# Reading a minibinder's interface with ribosomal protein bS6

The target is small ribosomal subunit protein bS6 from Candidatus Paceibacterota: MSLKILPKKEIRAYELTLLLPANLTSDELETARGELRELLKKHQATITEEADWGRKYLAYTIKHTGTRHNEANYLHWIVSTAPKQIAKLEFELHNAPRVIRHLLVVAEPKKNPAPTPTEEKQAV

The starting design is a 67-residue minibinder: MEEEERLRRAYFEAFEEMFGPDLKKYPEETRELERAFAELLKTSPPSKISFRSLLKKFIEVLNAKKQ

Structure prediction before any mutation:
């Protein structure tokens, strides 16, 4: 059993959903994605999956920076980083001019105890 | 099932964080989100339902209705 309970450098996976303006051109969208990747890299966040759901309707109209949005480009990424970086990421994403909304949630629970624990201690 | 209800609450709160205030003001959207969650539960246990899968299901239904 690896007993590193609450290590200072724990890494967790997060689901990051990003809504970007629907009216971005393909070039503008790619630029925005690049800027967001650099922001994550600056905070030692590793992107393990990137999904682009394309332009979709929003559940409700969202007003952001004086503009009403009924659609957005949806990005859904899985990122791994230390929990202490989350507050910094939240702050930077909140101030990113092209991000209408963002949401960070803890990605799924690593399957707690498999029914057949390994040699390492797991919940039985 | 307590696990199911706990997950439902967490994901509906996450949905409100993303799209805006209080789902109670949007009963049609609330019903669609409930249906999306229920549909996912028919084929997956709560431990395998991610926020991503709920959101994607909801958005698919929403966009089909608006087309």
């Amino acid at each position: 059993m690896s007993l590193k309970i609450l290590p200072k450098k724990e890494i967790r996976a997060y689901e990051l959903t990003l809504l970007l303006p629907a009216n971005l051109t393909s070039d503008e969208l790619e630029t925005a994605r690049g800027e967001l990747r650099e922001l994550l890299k600056k905070h030692q966040a590793t992107i393990t999956e990137e999904a682009d759901w394309g332009r979709k309707y929003l559940a409700y109209t969202i007003k952001h920076t004086g503009t009403r949005h009924n659609e957005a480009n949806y990005l859904h990424w899985i990122v791994s980083t230390a929990p202490k970086q989350i507050a910094k990421l939240e702050f930077e994403l909140h101030n990113a001019p092209r991000v209408i909304r963002h949401l960070l949630v803890v990605a799924e629970p690593k399957k707690n105890p498999a029914p057949t624990p390994t040699e390492e201690k797991q919940a039985v | 099932m307590e696990e199911e209800e706990r997950l439902r609450r967490a994901y509906f709160e996450a949905f409100e964080e993303m799209f805006g205030p209080d789902l109670k003001k949007y009963p049609e959207e609330t019903r669609e989100l409930e249906r999306a969650f229920a549909e996912l539960l028919k084929t997956s246990p709560p431990s395998k339902i991610s926020f991503r899968s709920l959101l994607k299901k909801f958005i698919e239904v929403l966009n089909a209705k608006k087309q």

The site spans target strands bearing E15, T17, W53, Y57, Y74 and L103, plus a loop containing A59 and Y60. The binder meets it mainly with helices 1 and 3. Every structure and binding effect here is computed; none has been measured.

Each variant is compared with the reference, the best design so far. Replacements always refer to binder residues.

## Variant 1

Imagine D22->K, at a loop position with no lasting target contact. How would predicted affinity compare?

It is lower. K22 finds no partner either, while binder F15 and F19 lose target A59 and L58, respectively, and helix 3 gains contacts. A small shift in the pose may be responsible.

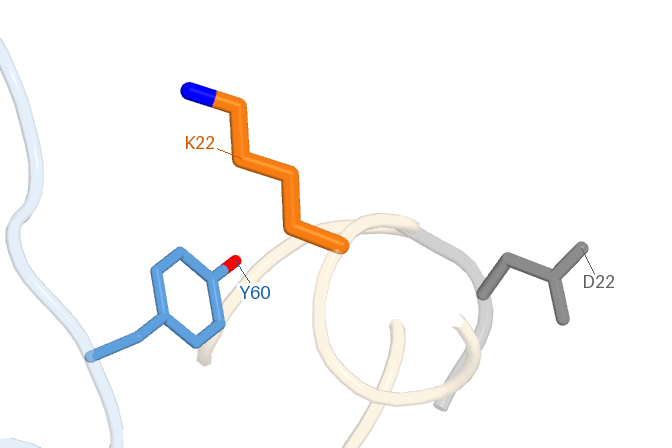
D22->K near target Y60, with the old binder overlaid on the new pose, the old side chain gray, the new one orange and target residues blue. Each close-up shows one of several predicted models, with close polar atoms joined by dashes; only those that persist from model to model count as bonds in the text.

## Variant 2

Binder F51 rests against target L103, and L62 against target Y57. Is F51->Y + L62->Y predicted to be better, worse or the same?

Worse. No reliable placement emerges. The added hydroxyl at 51 or the bulk at 62 may fit poorly, but their effects cannot be separated.

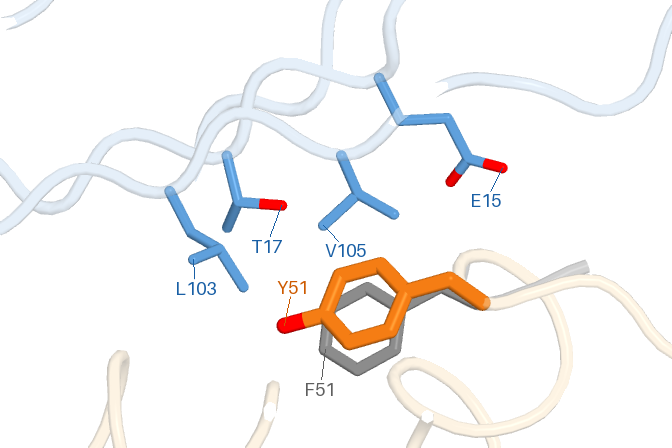
F51->Y with target E15, T17, L103 and V105.

## Variant 3

Binder Y26 contacts target Y60, and S50 grazes target E15. N63 lies against target K56 and Y57, hydrogen-bonding to the latter's backbone. How does Y26->F + S50->T + N63->V affect the modelled bound state?

It is strongly destabilised, and the pose becomes uncertain. Valine cannot make asparagine's side-chain hydrogen bond, which is one possible cause.

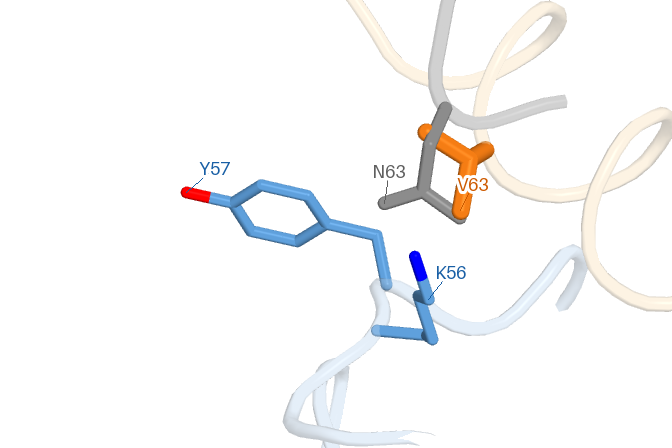
N63->V with target K56 and Y57.

## Variant 4

Binder F15 touches target A59, and L55 touches target W53. R52 lies against target W53 and H76, forms a salt bridge with E49 and makes a backbone hydrogen bond to E15. Does F15->L + R52->Y + L55->F improve predicted binding?

No, it is far worse, with no dependable pose. Two new rings might crowd target W53, though the smaller residue at 15 could also matter.

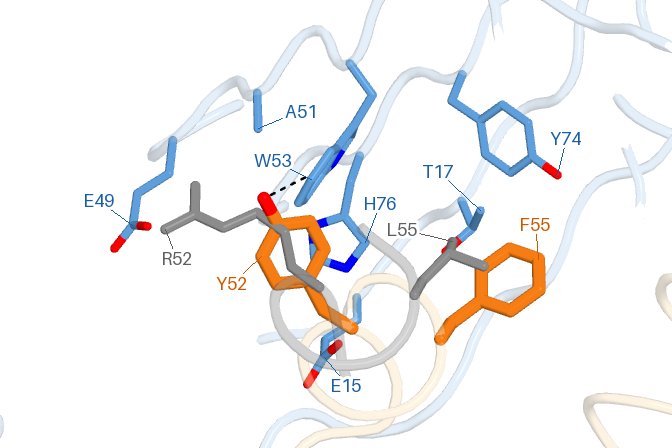
R52->Y + L55->F with target E15, E49, W53, Y74 and H76.

## Variant 5

Binder R52 pairs with target E49, and N63 bonds to the backbone of target Y57. Would ordering R52->N + N63->M be expected to give a better binder?

No, a much worse one, which cannot be placed with confidence. As in variant 3, position 63 loses its amide, suggesting a role for that hydrogen bond without isolating it.

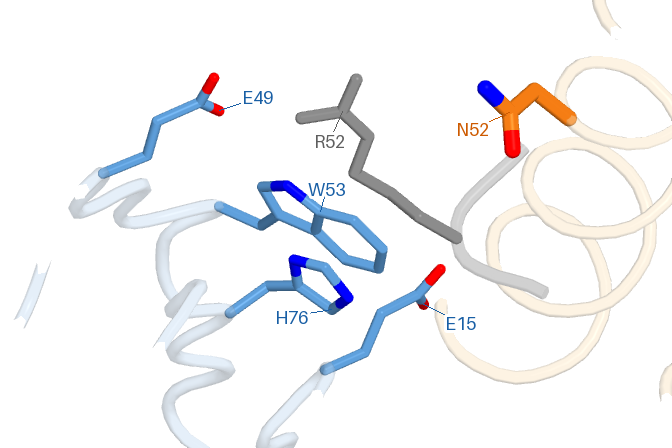
R52->N overlaid on the earlier pose, with target E15, E49, W53 and H76.

## Variant 6

Binder M18 sits against target T17 and L103, with a backbone hydrogen bond to R101. L23 touches target Y60, and K66 target Y57. Does M18->D + L23->M + K66->I reduce predicted binding?

Yes, sharply, and the pose is unresolved. The cost of burying aspartate's charge beside target L103 is a plausible cause, although the other replacements may contribute.

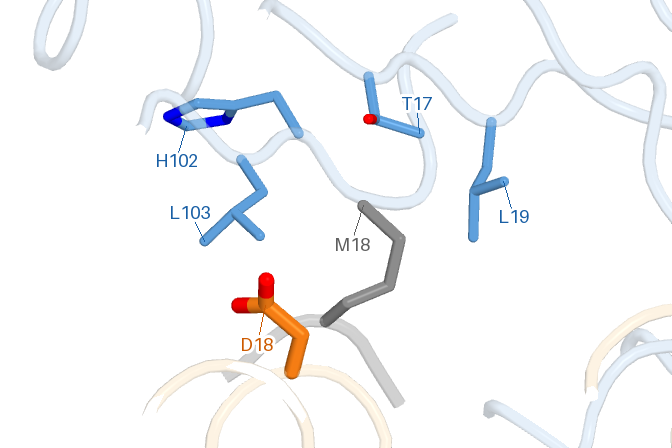
M18->D overlaid on the earlier pose, with target T17, L19, H102 and L103.

## Variant 7

Suppose the only change is M18->L, at the residue contacting target T17, R101 and L103. How would predicted affinity compare?

It is much higher, and this variant becomes the reference. L18 keeps methionine's contacts and adds target L19. Its branched, less flexible side chain probably fills this hydrophobic patch more snugly.

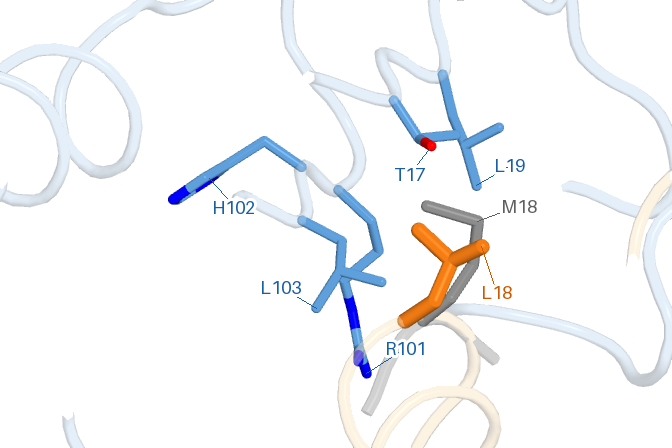
M18->L with target T17, L19, R101, H102 and L103.

## Variant 8

Binder I59, in helix 3, leans on target K56 and Y74. Is I59->V computed to bind better, worse or the same?

About the same, so the reference stands. Valine reaches both partners, suggesting that isoleucine's extra carbon adds little.

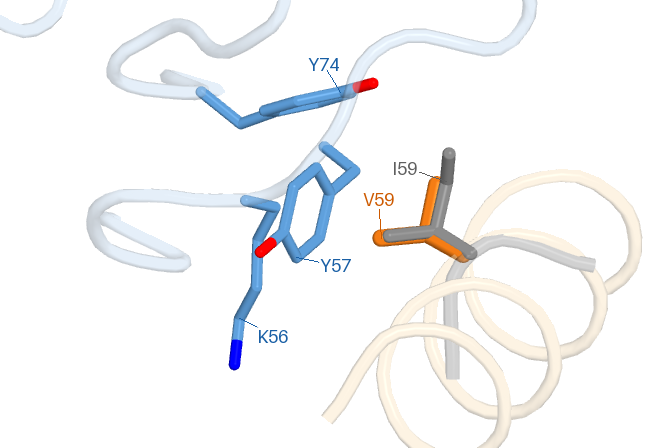
I59->V with target K56, Y57 and Y74.

## Variant 9

Binder F19 nestles among target L19, L58, A59, Y60 and Y74, while binder K56 touches target W53. What does F19->L + K56->A do to the modelled bound state?

It greatly destabilises it. A56 still meets target W53, but the new leucine only skims its surroundings. Binder F15 and L23 also lose target A59 and Y60, respectively. The missing ring is the likelier cause, since leucine fills less of this pocket.

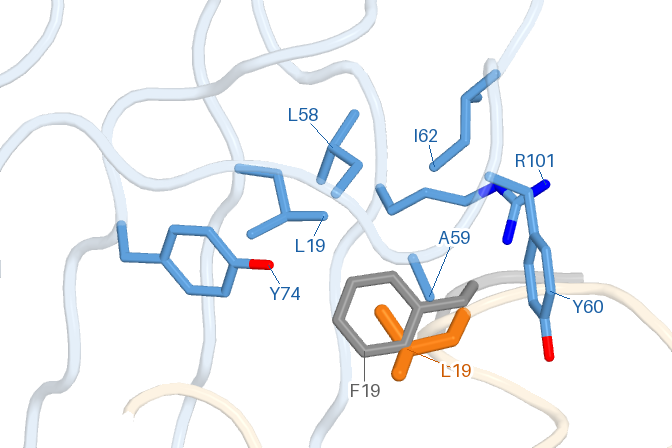
F19->L with target L19, L58, A59, Y60, I62, Y74 and R101.

## Variant 10

Binder E16 brushes target R101, while loop residues P46 and K48 have no persistent partner. Does E16->S + P46->Y + K48->R make a better predicted binder?

No, a worse one. S16 and Y46 make no lasting contact, and R48 only grazes target P113, A114 and P115. These contacts do not explain the decline.

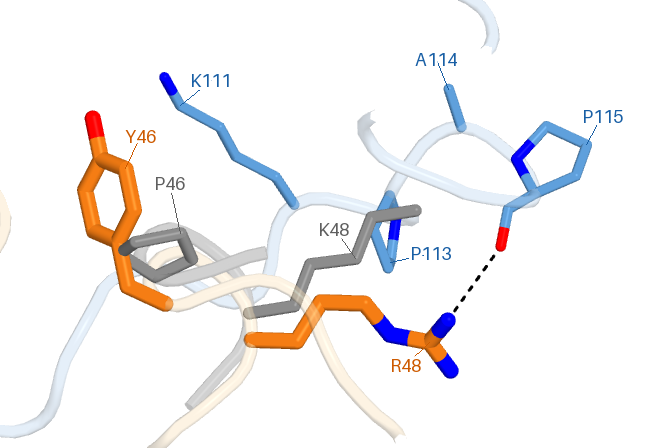
K48->R + P46->Y with target K111, P113, A114 and P115.

## Variant 11

Binder L7 has no stable target contact, L18 occupies the patch formed by target T17, L19 and L103, and L62 meets target Y57. Is L7->V + L18->D + L62->T expected to be a better design to order?

No, a far worse one, with no trustworthy pose. Aspartate at 18 again accompanies a large loss, consistent with a need for a nonpolar residue, though it is never tested alone.

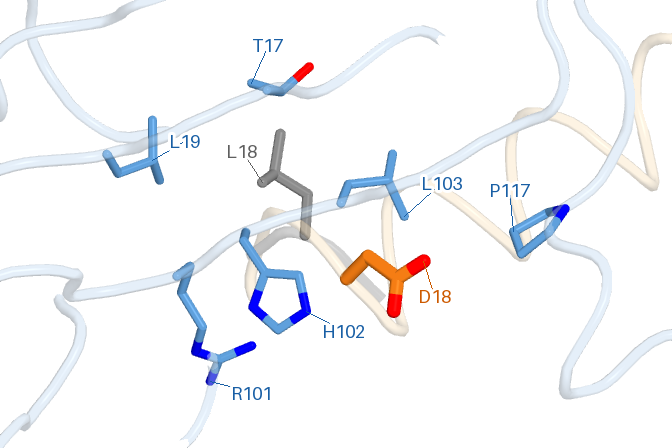
L18->D overlaid on the earlier pose, with target T17, L19, R101, H102 and L103.

## Variant 12

Binder E17 touches target L103 and makes a backbone hydrogen bond to R101. S50 skims target E15, and N63 bonds to target Y57. Does E17->V + S50->T + N63->D weaken predicted binding?

Yes, it does. V17 keeps the old contacts, and T50 meets target P109. D63 forms a salt bridge with target K56 but loses Y57. Aspartate cannot donate a hydrogen bond to a backbone carbonyl, and the exposed charge pair may be poor compensation.

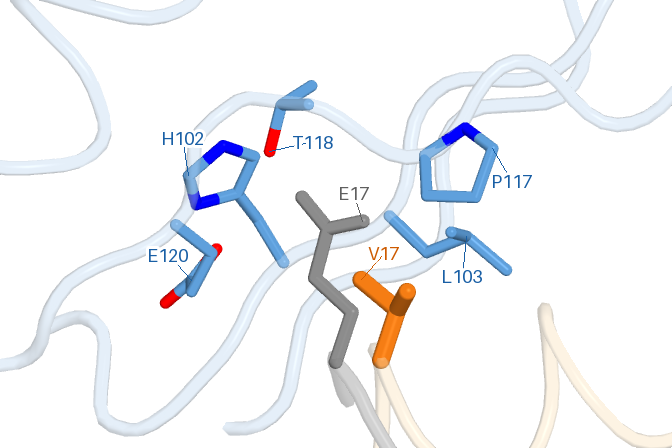
E17->V with target H102, L103, P117, T118 and E120.

## Variant 13

Binder E17 contacts target R101 and L103, and R52 contacts target E15, E49, W53 and H76. With E17->R + R52->G, how would predicted affinity compare?

It is higher, and both replacements enter the reference. R17 keeps only target L103, and G52 only the backbone bond to target E15. Binder F51 now also bonds to E15 through its backbone and reaches target V105. Glycine may let helix 3 settle closer to the strand, but neither replacement is isolated.

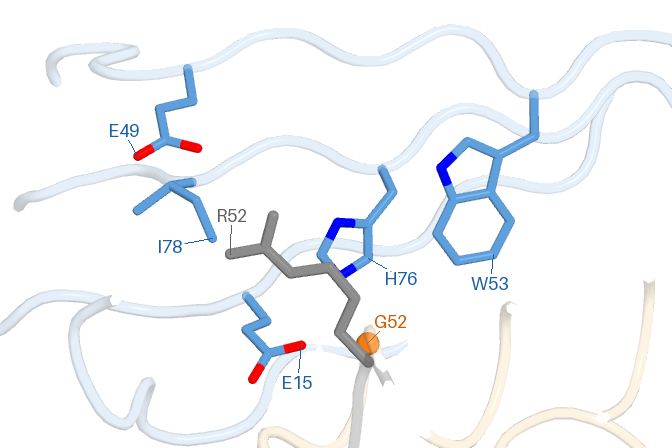
R52->G with target E15, E49, W53, H76 and I78.

## Variant 14

Binder S50 lightly contacts target E15, and I59 rests on target K56 and Y74. Is S50->T + I59->V better, worse or the same for predicted binding?

Essentially the same, and neither replacement is kept. T50 touches target E108, and V59 retains both partners. These conservative changes appear to be tolerated.

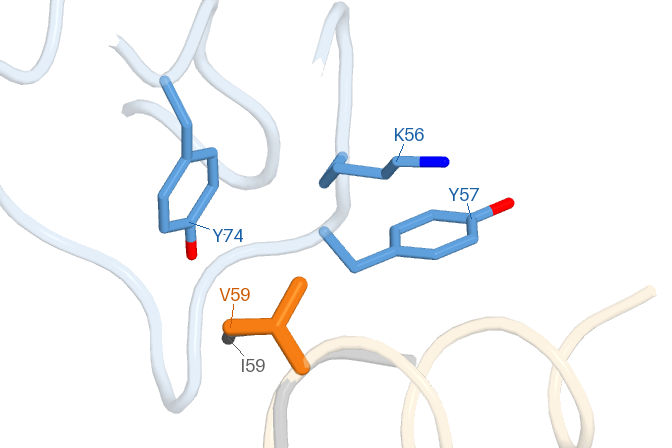
I59->V with target K56, Y57 and Y74.

## Variant 15

Binder E29 grazes target A59 and Y60, G52 bonds through its backbone to target E15, and K66 touches target Y57. How does E29->R + G52->N + K66->Q affect the computed bound state?

It is destabilised. R29 hydrogen-bonds to the backbone of target A59, N52 adds target W53 and H76, and Q66 keeps Y57. However, binder F51 loses its bond to target E15 and its contact with V105. A side chain at 52 may push this segment away.

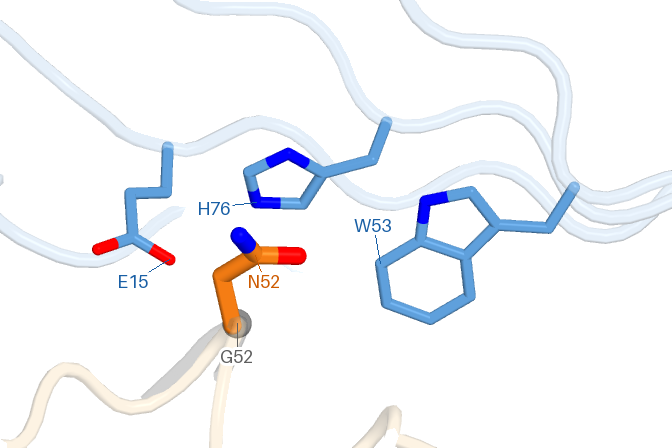
G52->N with target E15, W53 and H76.

## Variant 16

Binder F51 covers target L103 and V105 and bonds through its backbone to E15. I59 meets target K56 and Y74. Does F51->L + I59->V yield a better predicted binder?

No, a worse one. L51 keeps only target V105, although binder A14 gains target L103 and R17 forms a salt bridge with target E90. Since V59 keeps its contacts and was neutral before, the lost ring is the probable cause.

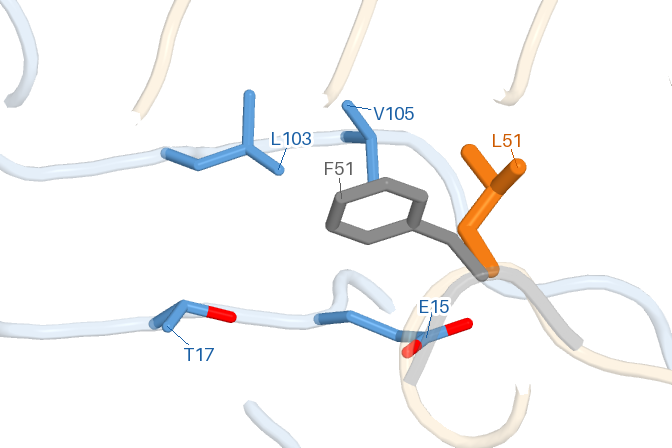
F51->L with target E15, T17, L103 and V105.

## Variant 17

Binder Y26 lies against target Y60, and E29 brushes target A59 and Y60. Would ordering Y26->D + E29->D be expected to improve on the reference?

No, it gives a worse predicted binder. D29 hydrogen-bonds to target Y60 and binder D22 gains contact with it, but D26 hardly reaches it. Binder F19 also loses target L19. Small acidic residues probably cannot replace an aromatic surface here.

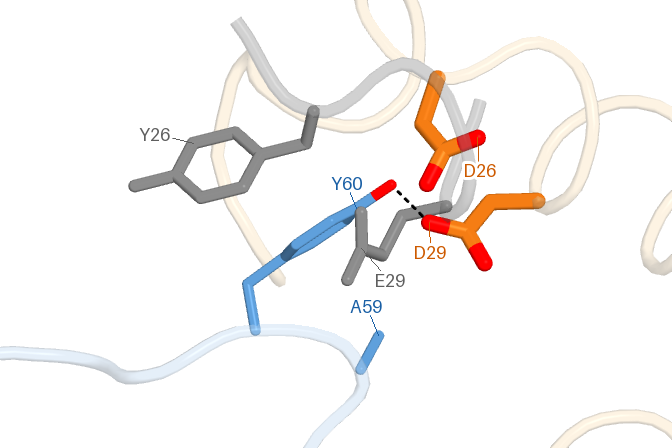
E29->D + Y26->D with target A59 and Y60.

## Variant 18

Binder D22 has no consistent partner, I59 touches target K56 and Y74, and L62 touches target Y57. Does D22->K + I59->V + L62->I reduce predicted binding?

No, it increases it, and all three replacements join the reference. V59 and I62 keep the old partners, while K22 lies against target Y60 and makes a backbone hydrogen bond to it. That contact may help, but D22->K alone was unfavorable in the starting design, so any benefit seems to depend on context.

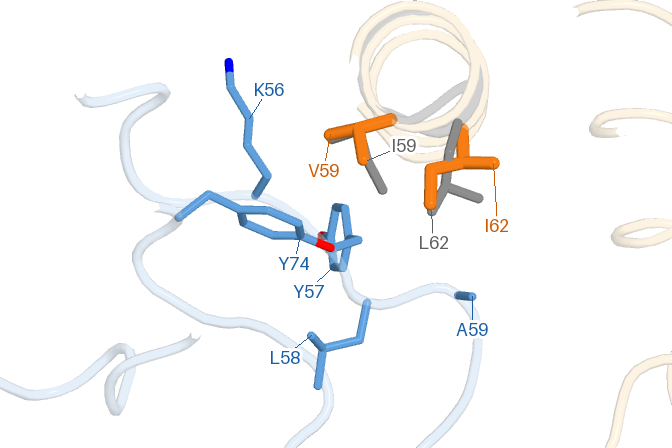
I59->V + L62->I with target K56, Y57, L58, A59 and Y74.

## Variant 19

Binder K22 rests on and bonds to target Y60, G52 bonds to target E15, and V59 meets target K56 and Y74. Picture K22->G + G52->R + V59->I. How would predicted affinity compare?

It is lower. G22 keeps only the backbone bond, and I59 keeps both partners. R52 restores the salt bridge to target E49 and contacts W53, H76 and I78, yet binder F51 loses its bond to target E15, as in variant 15. Bulk at 52 and the missing lysine may both contribute.

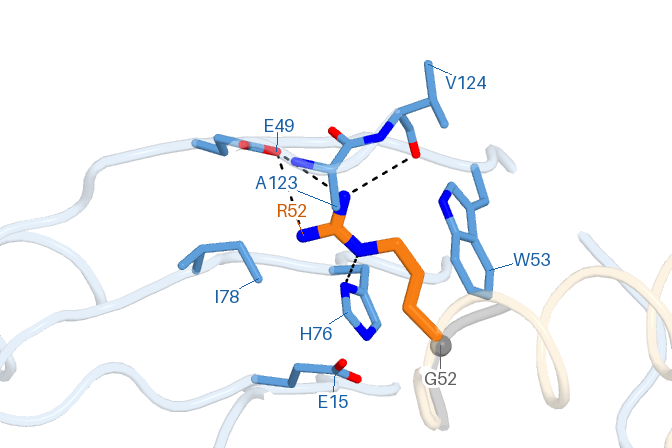
G52->R with target E15, E49, W53, H76 and I78.

## What the target wants

The best design is variant 18: MEEEERLRRAYFEAFERLFGPKLKKYPEETRELERAFAELLKTSPPSKISFGSLLKKFVEVINAKKQ

It carries E17->R + M18->L + D22->K + R52->G + I59->V + L62->I. It is predicted to bind far better than the start, with a confidently modelled interface.

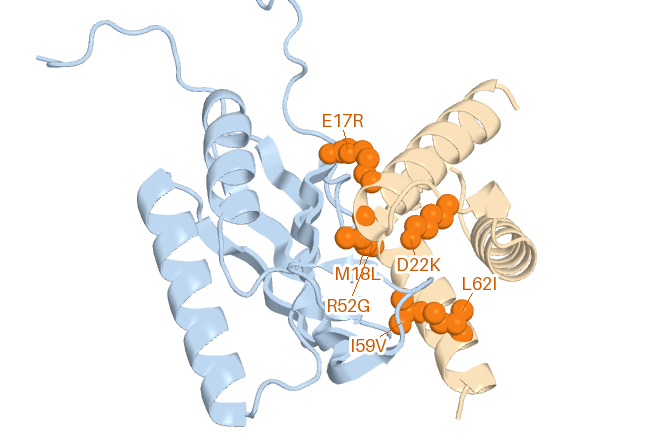
The final complex, with the target pale blue, the binder pale orange and side chains that differ from the start as orange spheres.

The predictions favor a hydrophobic core: binder L18 against target T17, L19 and L103, F19 between the target's A59–Y60 loop and Y74, and F51 over target L103 and V105. Leucine at 18 is the only gain shown in isolation.

Around that core, they favor glycine at binder 52, with the backbones of 51 and 52 bonded to target E15, and N63 bonded to the backbone of target Y57. Binder Y26 and, in the final context, K22 suit target Y60. Position 59 accepts valine or isoleucine, and an aliphatic residue at 62 suits target Y57.

The predictions disfavor aspartate at binder 18 or 26, leucine in place of F19 or F51, replacing N63, and restoring a side chain at 52, though this evidence comes from combined replacements. Close nonpolar fit and backbone hydrogen bonds appear to matter more here than added salt bridges.